# An antibody Fv against the YlxP-like protein of Persephonella hydrogeniphila

Target sequence: MIIGSIIFDFHIPYSNSLKEKRMVVRSVKEKLKSKFNVSVSEVGNQDLWQSAQIAVVTVAPDQKQVEKVMQNVINFVEANFPELHINIYKELI

Starting VH and VL, each numbered sequentially: VH: EVQLQQSGAELVKPGSSVKISCKTSGDTFTDYQMNWVKQSHGKSLEWIGNIYPRYGVTRYNQKFKGKATLTVDKSSSTAYIQLNSLTSEDSAVYYCARRGDDDDPYTVLYFAYWGQGTTLTVSS VL: DIVMTQSPASLSASVGDTVTITCRASEFISDFLTWYQQKQGGSPQLLVYAASNLADAVPSRFSGSGSGTQFSLKINRLQPEDFGTYYCQHYMNGLWAFGGGTKLEIK

The two are predicted to dock like this:
């Protein structure tokens, strides 16, 4: 059993309120949950208007399967939220 | 159904500039990045870059920075590539290309829709 | 940058033959590899995605395989409409890279 963890640090340059930021965060979370078997949560920067830290966690029987899911999640976020500036941190547990 | 219609062939002199257009049919122009691809001498394909029409965000292959400039006109659902300081090495077929409409995770890996191509000839 | 090396550059074959085209990535890319077919005078068209999934309406005589760094496209019982140029493609980190292409010609 391998657990994969991704931390996305998002910068949202067009956001002018906490409400606008939270709408972006909700969209990311909802799209990821609808397409992947993952757990998703905002884990940092909750009070910032232009920044969000979102964690995505998945589990699979082996490292190859976990890394494939993690890379698919990353690719999906990059393709569907191309306006966001993204820093990505990955870990296997 | 999404269709990408490109402007016609161009014959230009070295040192000049050219602007090639790609018009999207349908109502999804602002939802997806538009990609540009160069095909040299009928064989090799090279990704040039893309633009996200909604916010005008661009990304370039390092090889084409300074050569290519990507823009959009949202009111006409049209993407453009401008090529500057043209040389014979820029003679190629240029394509616009776009991912599919589905949110399937694999759909983002490939281009589902291609324009017909625009032939650029740079000759003295 | 990930370099995609495609071989052979050209291949002559007869109708009815079975052929294999290969694509090698300079780094591990899992199964995130795409194949396109380009017929003379046309634009590239999707053939295989994620290494082994056939696109809609692609005949079952086509098959893709591989993962990691080594990938193959196999065409069984070649038909006249199969001649053209084949490209592999990879996506990673907002960038696309293509192989050099394989031109499949009638022998």
């Amino acid at each position: 059993m391998i657990i994969g963890s991704i931390i996305f640090d998002f910068h949202i340059p067009y956001s002018n309120s906490l409400k606008e930021k939270r709408m972006v965060v909700r969209s990311v979370k909802e799209k990821l949950k609808s397409k992947f078997n993952v757990s998703v949560s905002e884990v940092g920067n909750q009070d910032l208007w232009q920044s969000a830290q979102i964690a995505v966690v998945t589990v699979a029987p082996d490292q190859k399967q976990v890394e494939k899911v993690m890379q698919n999640v990353i690719n999906f976020v990059e393709a569907n939220f191309p306006e966001l500036h993204i820093n990505i941190y990955k870990e296997l547990i | 159904e999404v269709q990408l219609q490109q402007s016609g062939a161009e014959l230009v002199k070295p040192g000049s500039s050219v602007k090639i257009s790609c018009k999207t049919s349908g109502d999804t122009f602002t939802d997806y990045q538009m990609n540009w691809v160069k095909q040299s001498h009928g064989k090799s394909l090279e990704w040039i870059g893309n633009i996200y029409p909604r916010y005008g965000v661009t990304r370039y292959n390092q090889k084409f920075k300074g050569k290519a400039t990507l823009t959009v006109d949202k009111s006409s659902s049209t993407a453009y590539i401008q090529l500057n300081s043209l040389t014979s090495e820029d003679s190629a077929v240029y394509y616009c290309a776009r991912r599919g409409d589905d949110d399937d995770p694999y759909t983002v890996l490939y281009f589902a829709y291609w324009g017909q191509g625009t032939t650029l000839t740079v000759s003295s | 940058d990930i370099v995609m090396t495609q071989s052979p550059a050209s291949l002559s074959a007869s109708v009815g033959d079975t052929v294999t085209i290969t694509c090698r990535a300079s780094e591990f890319i899992s199964d995130f590899l795409t194949w396109y077919q380009q017929k003379q005078g046309g634009s590239p068209q999707l053939l295989v995605y994620a290494a082994s999934n056939l696109a809609d309406a692609v005949p079952s005589r086509f098959s893709g395989s591989g993962s990691g760094t080594q990938f193959s496209l196999k065409i069984n019982r070649l038909q006249p409409e199969d001649f053209g140029t084949y490209y592999c493609q990879h996506y990673m980190n907002g960038l696309w890279a293509f192989g050099g292409g394989t031109k499949l010609e009638i022998k």

All structures and binding outcomes here were computed, not measured.

## CDR-H2 and the edges of the site

The first design paired VH Tyr52Glu with VL Asp31Ala, and its predicted hold on the target was far looser than the starting design's. VH Tyr52 had rested against target Pro82 and Glu83, while VL Asp31 had formed a salt bridge with target Lys68. The edited Fv could not be placed reliably. A new acid near Glu83 and a lost charge pair were both plausible causes.

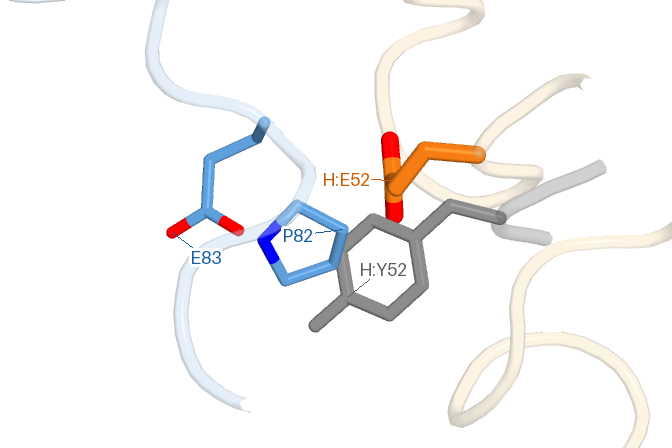
VH Tyr52Glu near target Pro82 and Glu83, with the old side chain gray, the new one orange and target residues blue. Here and below, any dashes link polar atoms that lie close in one sampled model; the text counts only contacts that most of the models share.

With VH Val108Tyr and VL Ser30Gly, the Fv was predicted to bind less strongly than the working design. VH Val108 had touched target Ala79; the tyrosine also reached Asn75 and Phe76 and hydrogen-bonded to the Asn72 backbone. VL Gly30 gave up a faint contact with target Lys68. Elsewhere, VH Tyr106 left target Lys68 and VH Asp103 stopped packing on target Lys35, so the larger ring may have unsettled its own loop.

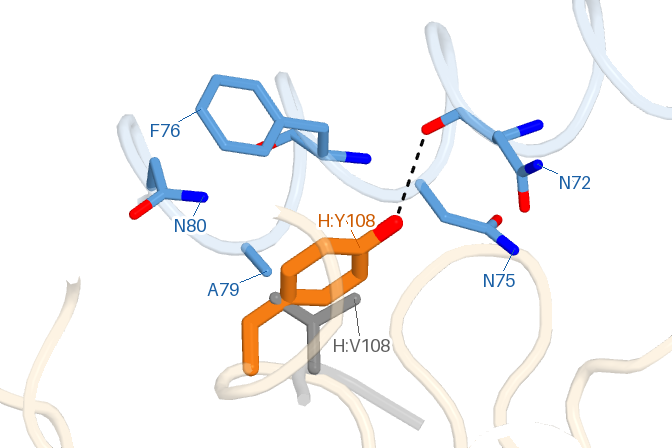
VH Val108Tyr with target Asn72, Asn75, Phe76, Ala79 and Asn80.

For VH Arg54Lys, the modelled interface bound better, and this became the working design. Neither side chain touched the target consistently, and VH Tyr106 lost its packing on target Lys68. The contacts did not explain the gain.

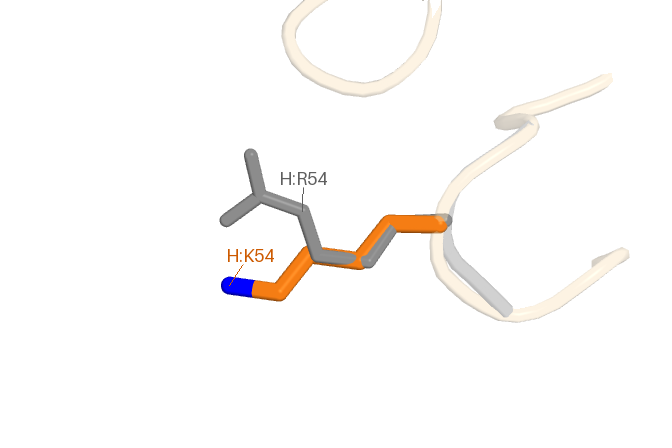
VH Arg54Lys, with no target residue close enough to be drawn.

## Ring contacts across the site

Combining VH Pro105Asn with VL Phe32Met loosened the predicted hold. VH Pro105 had packed against target Lys35 and Phe36, whereas asparagine only grazed Lys35. VL Phe32 had lain across target Gln71 and Asn72, but methionine merely brushed Gln71 and Asn75. CDR-H3 gained hydrogen bonds to target Ala79 and Asn80, yet lost its salt bridge to Lys31 and the packing of VH Val108 on Ala79. Flexible side chains seemed poor substitutes for these rings, though either edit could have dominated.

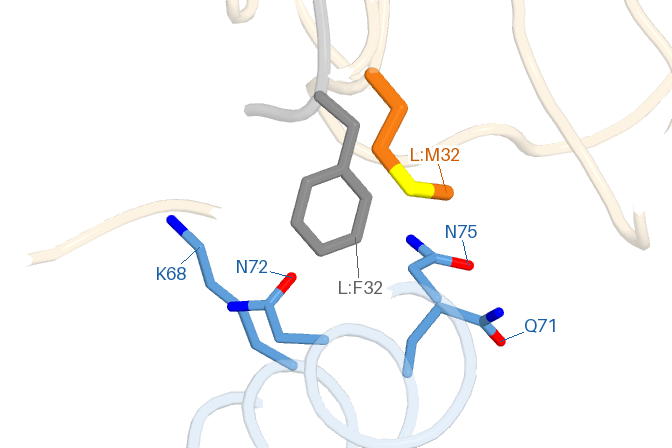
VL Phe32Met with target Lys68, Gln71, Asn72 and Asn75.

A design carrying VH Gln33Trp and the reversion VH Lys54Arg was expected to bind far less strongly than the working design. Tryptophan kept the glutamine's contact with target Pro82, adding packing and a hydrogen bond to the backbone at Ala79. However, VH Tyr52 and Val57 left target Glu83, and VH Tyr55 left target Tyr14, suggesting that the bulky ring displaced CDR-H2. VH Arg54 still made no steady contact, but undoing the earlier gain probably contributed.

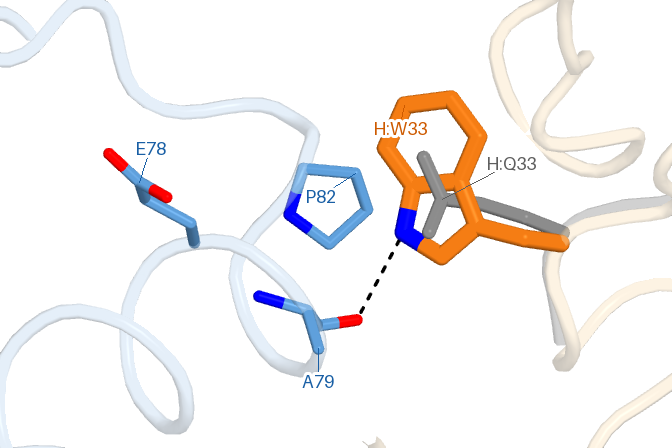
VH Gln33Trp with target Glu78, Ala79 and Pro82.

For VH Pro105Asp with VL Phe28Gln, the computed interface bound worse. Aspartate gave up the proline's packing on target Lys35 and Phe36 and only skimmed Asn72. VL Gln28 lost the phenylalanine's contact with target Lys64, and the salt bridge from VH Asp103 to target Lys31 disappeared. Again, polar side chains had failed to reproduce the packing of rings.

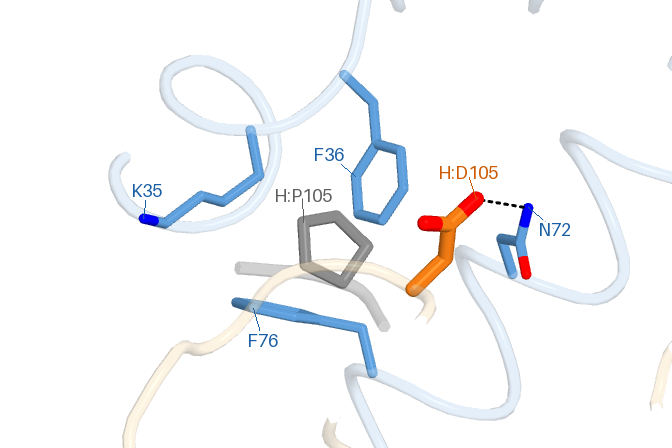
VH Pro105Asp with target Lys35, Phe36, Asn72 and Phe76.

## The heavy-chain loops and the helical face

The edits VH Arg59Lys and VH Leu109Asn tightened the predicted hold, and both entered the working design. VH Leu109 had simply leaned on target Asn75, whereas asparagine hydrogen-bonded to Asn72 and Asn75. VH Lys59 stayed marginal, near target Glu78 and Pro82. VH Tyr106, VH Val108 and VL Phe32 gained packing along the same helix, although VH Asp103 lost its bridge to target Lys31. Pairing an amide with the target's amides was the likelier benefit, but neither edit was tested alone.

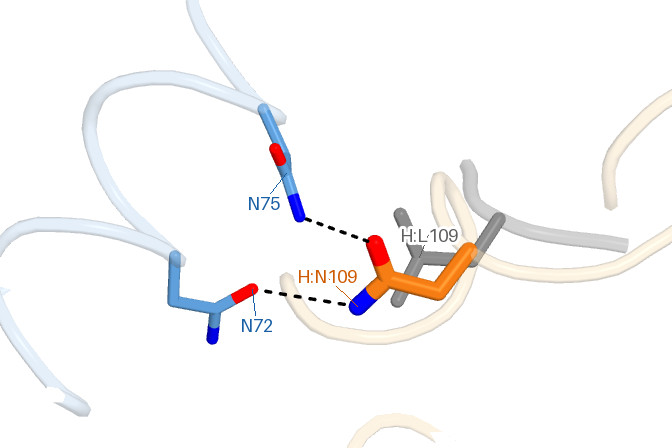
VH Leu109Asn with target Asn72 and Asn75.

With VH Tyr52His and VH Pro105Asp, binding was predicted to be far weaker than in the working design. The original residues had packed on target Pro82 and Glu83, and on target Phe36, respectively. No dependable arrangement of the new complex emerged. VH Asp105 had allowed one in an earlier background, so the histidine, or the disturbance of both loops together, may have been responsible.

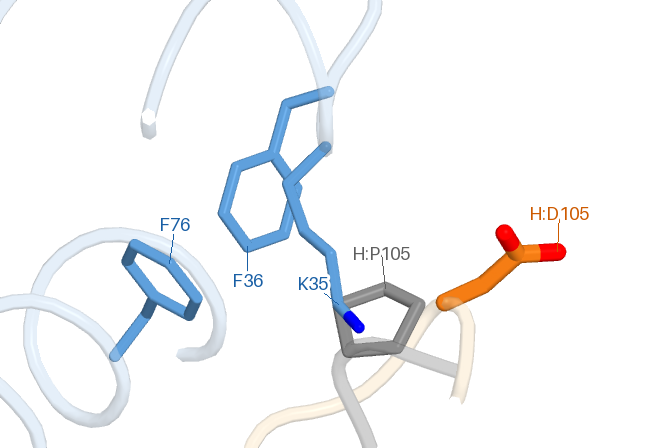
VH Pro105Asp with target Lys35, Phe36 and Phe76.

## Charged residues around the target's lysines

For VH Asp103Asn with VL Asp31Phe, the modelled interface bound about the same, and neither edit was kept. VH Asp103 had held target Lys35 through a salt bridge and a backbone hydrogen bond; asparagine scarcely reached it. VL Phe31 packed on target Lys68 without the former charge pair. New hydrogen bonds from the backbones of VH Asp102 and Pro105, to target Lys35 and Asn72 respectively, may have compensated.

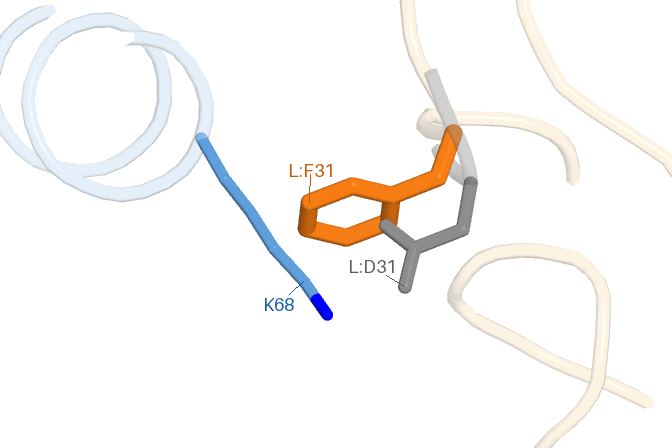
VL Asp31Phe with target Lys68.

Introducing VH Arg99Val and VL Asp31Glu made the predicted hold far looser. Valine lost the arginine's hydrogen bond to target Asn80, while glutamate preserved both the packing and the salt bridge at target Lys68. VH Gln33, Tyr52 and Tyr55 lost contacts with target Pro82, Glu83 and Tyr14, respectively. Either the branched valine or the longer acid could have shifted how the Fv sat.

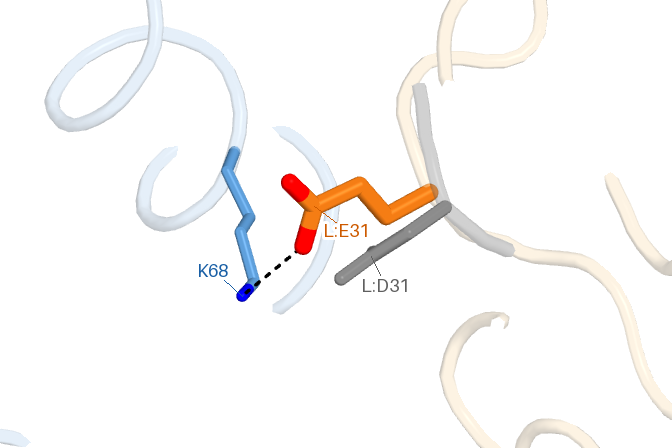
VL Asp31Glu with target Lys68.

The design with VH Arg99Ser and VH Asp103Gln was predicted to bind more strongly than the working design, and replaced it. Serine also gave up the bond to target Asn80, so that loss alone was unlikely to explain the valine result. Glutamine only grazed target Lys35, which the backbone of VH Asp102 now engaged instead. Some packing on target Gln71, Asn72 and Glu83 disappeared, leaving the improvement without a clear explanation in the contacts.

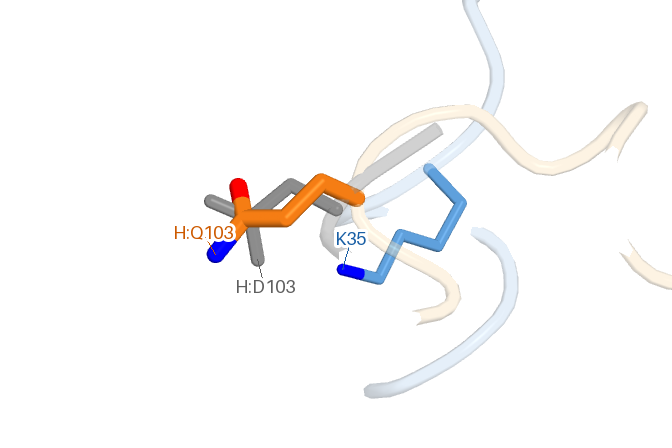
VH Asp103Gln with target Lys35.

## CDR-L3, CDR-H2 and the acidic residues they face

For VH Tyr52Ser with VL Gly94Lys, the computed interface bound worse. Serine still touched target Pro82, though it offered much less surface than tyrosine. Lysine packed on target Glu78, which glycine had hardly reached, but formed no salt bridge. VH Asn109 also lost its hydrogen bond to target Asn72. The smaller side chain, the loss of glycine's flexibility, or both might have been costly.

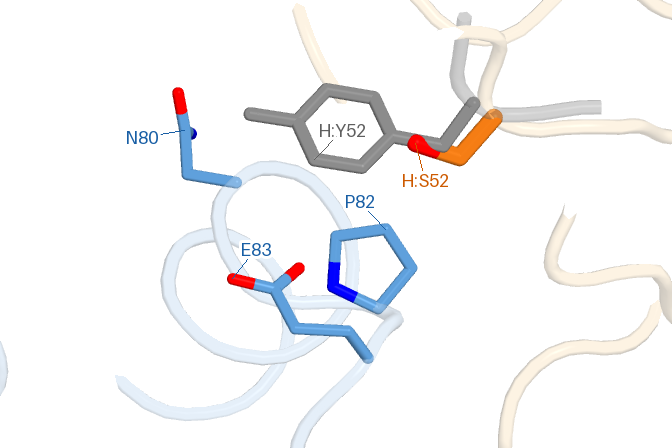
VH Tyr52Ser with target Asn80, Pro82 and Glu83.

The single edit VH Tyr55Arg left the predicted hold essentially unchanged and was not carried forward. Arginine packed on target Tyr14 and Glu83 as tyrosine had, without forming a salt bridge. Its long chain and flat tip apparently substituted for the ring.

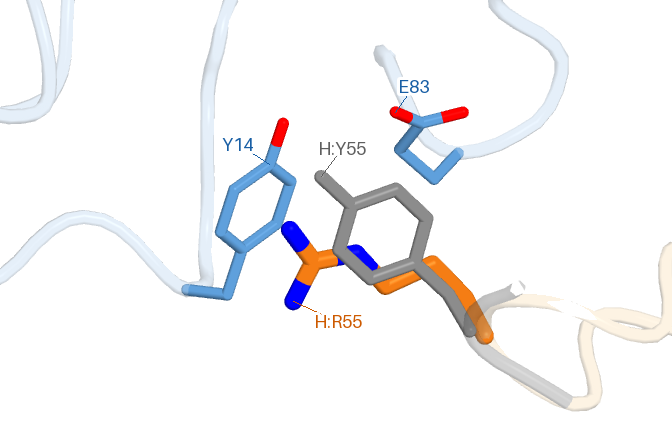
VH Tyr55Arg with target Tyr14 and Glu83.

With VH Tyr106Leu and VL Asn93Ile, the Fv was expected to bind far less strongly than the working design. Leucine, like tyrosine, only brushed target Asn72. Isoleucine turned a faint contact with target Glu78 into packing, and its backbone bonded to target Asn75. VH Lys59 gained a salt bridge to Glu78, but VL Tyr91 lost its hydrogen bond to that residue. This loss may have mattered, although the contacts did not readily account for so large a drop.

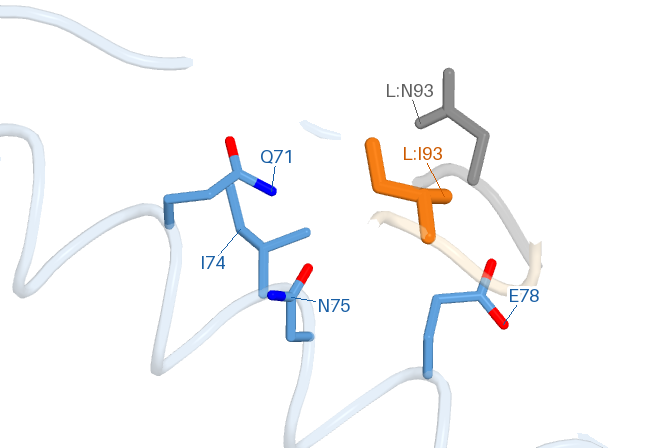
VL Asn93Ile with target Gln71, Ile74, Asn75 and Glu78.

For VH Tyr55His with VL Asn93Asp, the modelled interface bound worse. Histidine retained the packing on target Tyr14 and Glu83. Aspartate put a negative charge beside target Glu78, where the neutral asparagine had made only light contact. Repulsion was the more evident explanation, though the histidine could not be excluded.

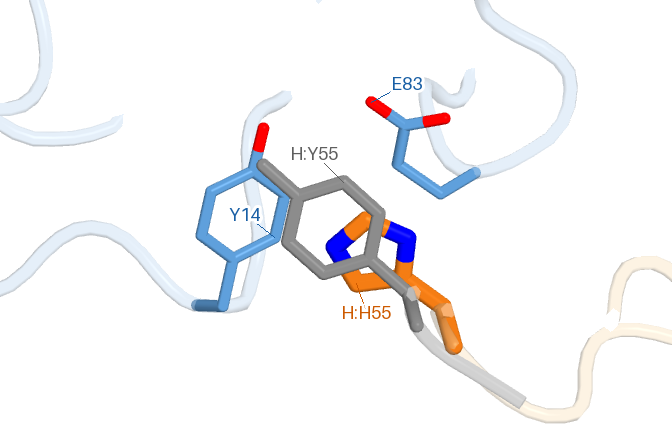
VH Tyr55His with target Tyr14 and Glu83.

## The complex as a whole

The best design carried VH Arg54Lys, Arg59Lys, Arg99Ser, Asp103Gln and Leu109Asn, with VL unchanged. It was predicted to bind far better than the starting design, through a confidently modelled interface.

Final sequences: VH: EVQLQQSGAELVKPGSSVKISCKTSGDTFTDYQMNWVKQSHGKSLEWIGNIYPKYGVTKYNQKFKGKATLTVDKSSSTAYIQLNSLTSEDSAVYYCARSGDDQDPYTVNYFAYWGQGTTLTVSS VL: DIVMTQSPASLSASVGDTVTITCRASEFISDFLTWYQQKQGGSPQLLVYAASNLADAVPSRFSGSGSGTQFSLKINRLQPEDFGTYYCQHYMNGLWAFGGGTKLEIK

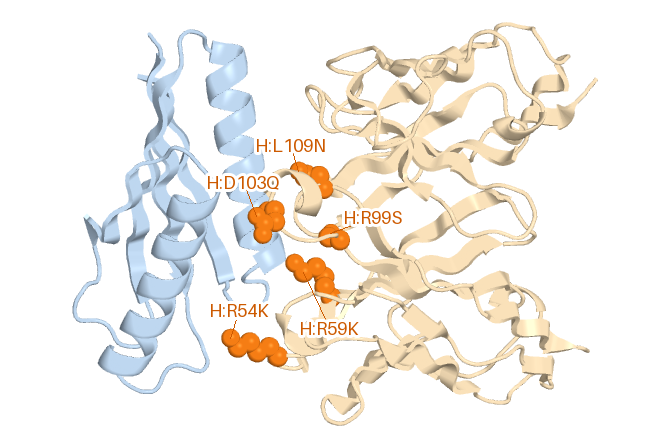
The final complex, with the target pale blue, the binder pale orange and side chains that differ from the start as orange spheres.

## What the target wants from a binder

Along the target helix from Lys68 to Ala79, the predictions favored polar partners set among compact packing residues. VH Asn109 bonded to target Asn72 and Asn75, and the small VH Val108 covered Asn75, Phe76 and Ala79. The ring of VL Phe32 lay over Lys68, Gln71 and Asn72, while the hydroxyl of VL Tyr91 engaged Glu78.

Near target Lys35 and Phe36, they favored proline at VH 105, with VH Asp102 supplying a salt bridge to Lys35. VL Asp31 paired with target Lys68, although a design with phenylalanine there held level. At target Pro82, they favored tyrosine at VH 52 and the modestly sized Gln33 beside it. VH Val57 touched target Glu83, and VH 55 accepted tyrosine or arginine against Tyr14 and Glu83. Lysine was preferred to arginine at VH 54 for reasons that remained unclear.

The predictions argued against large aromatics at VH 33 or 108, polar replacements for VH Pro105, replacing VH Tyr52, and an acid or branched hydrophobe at VL 93 beside target Glu78. These cautions all came from paired edits, so they remained inferences. New contacts at an edited residue were a poor guide when established ones were lost elsewhere.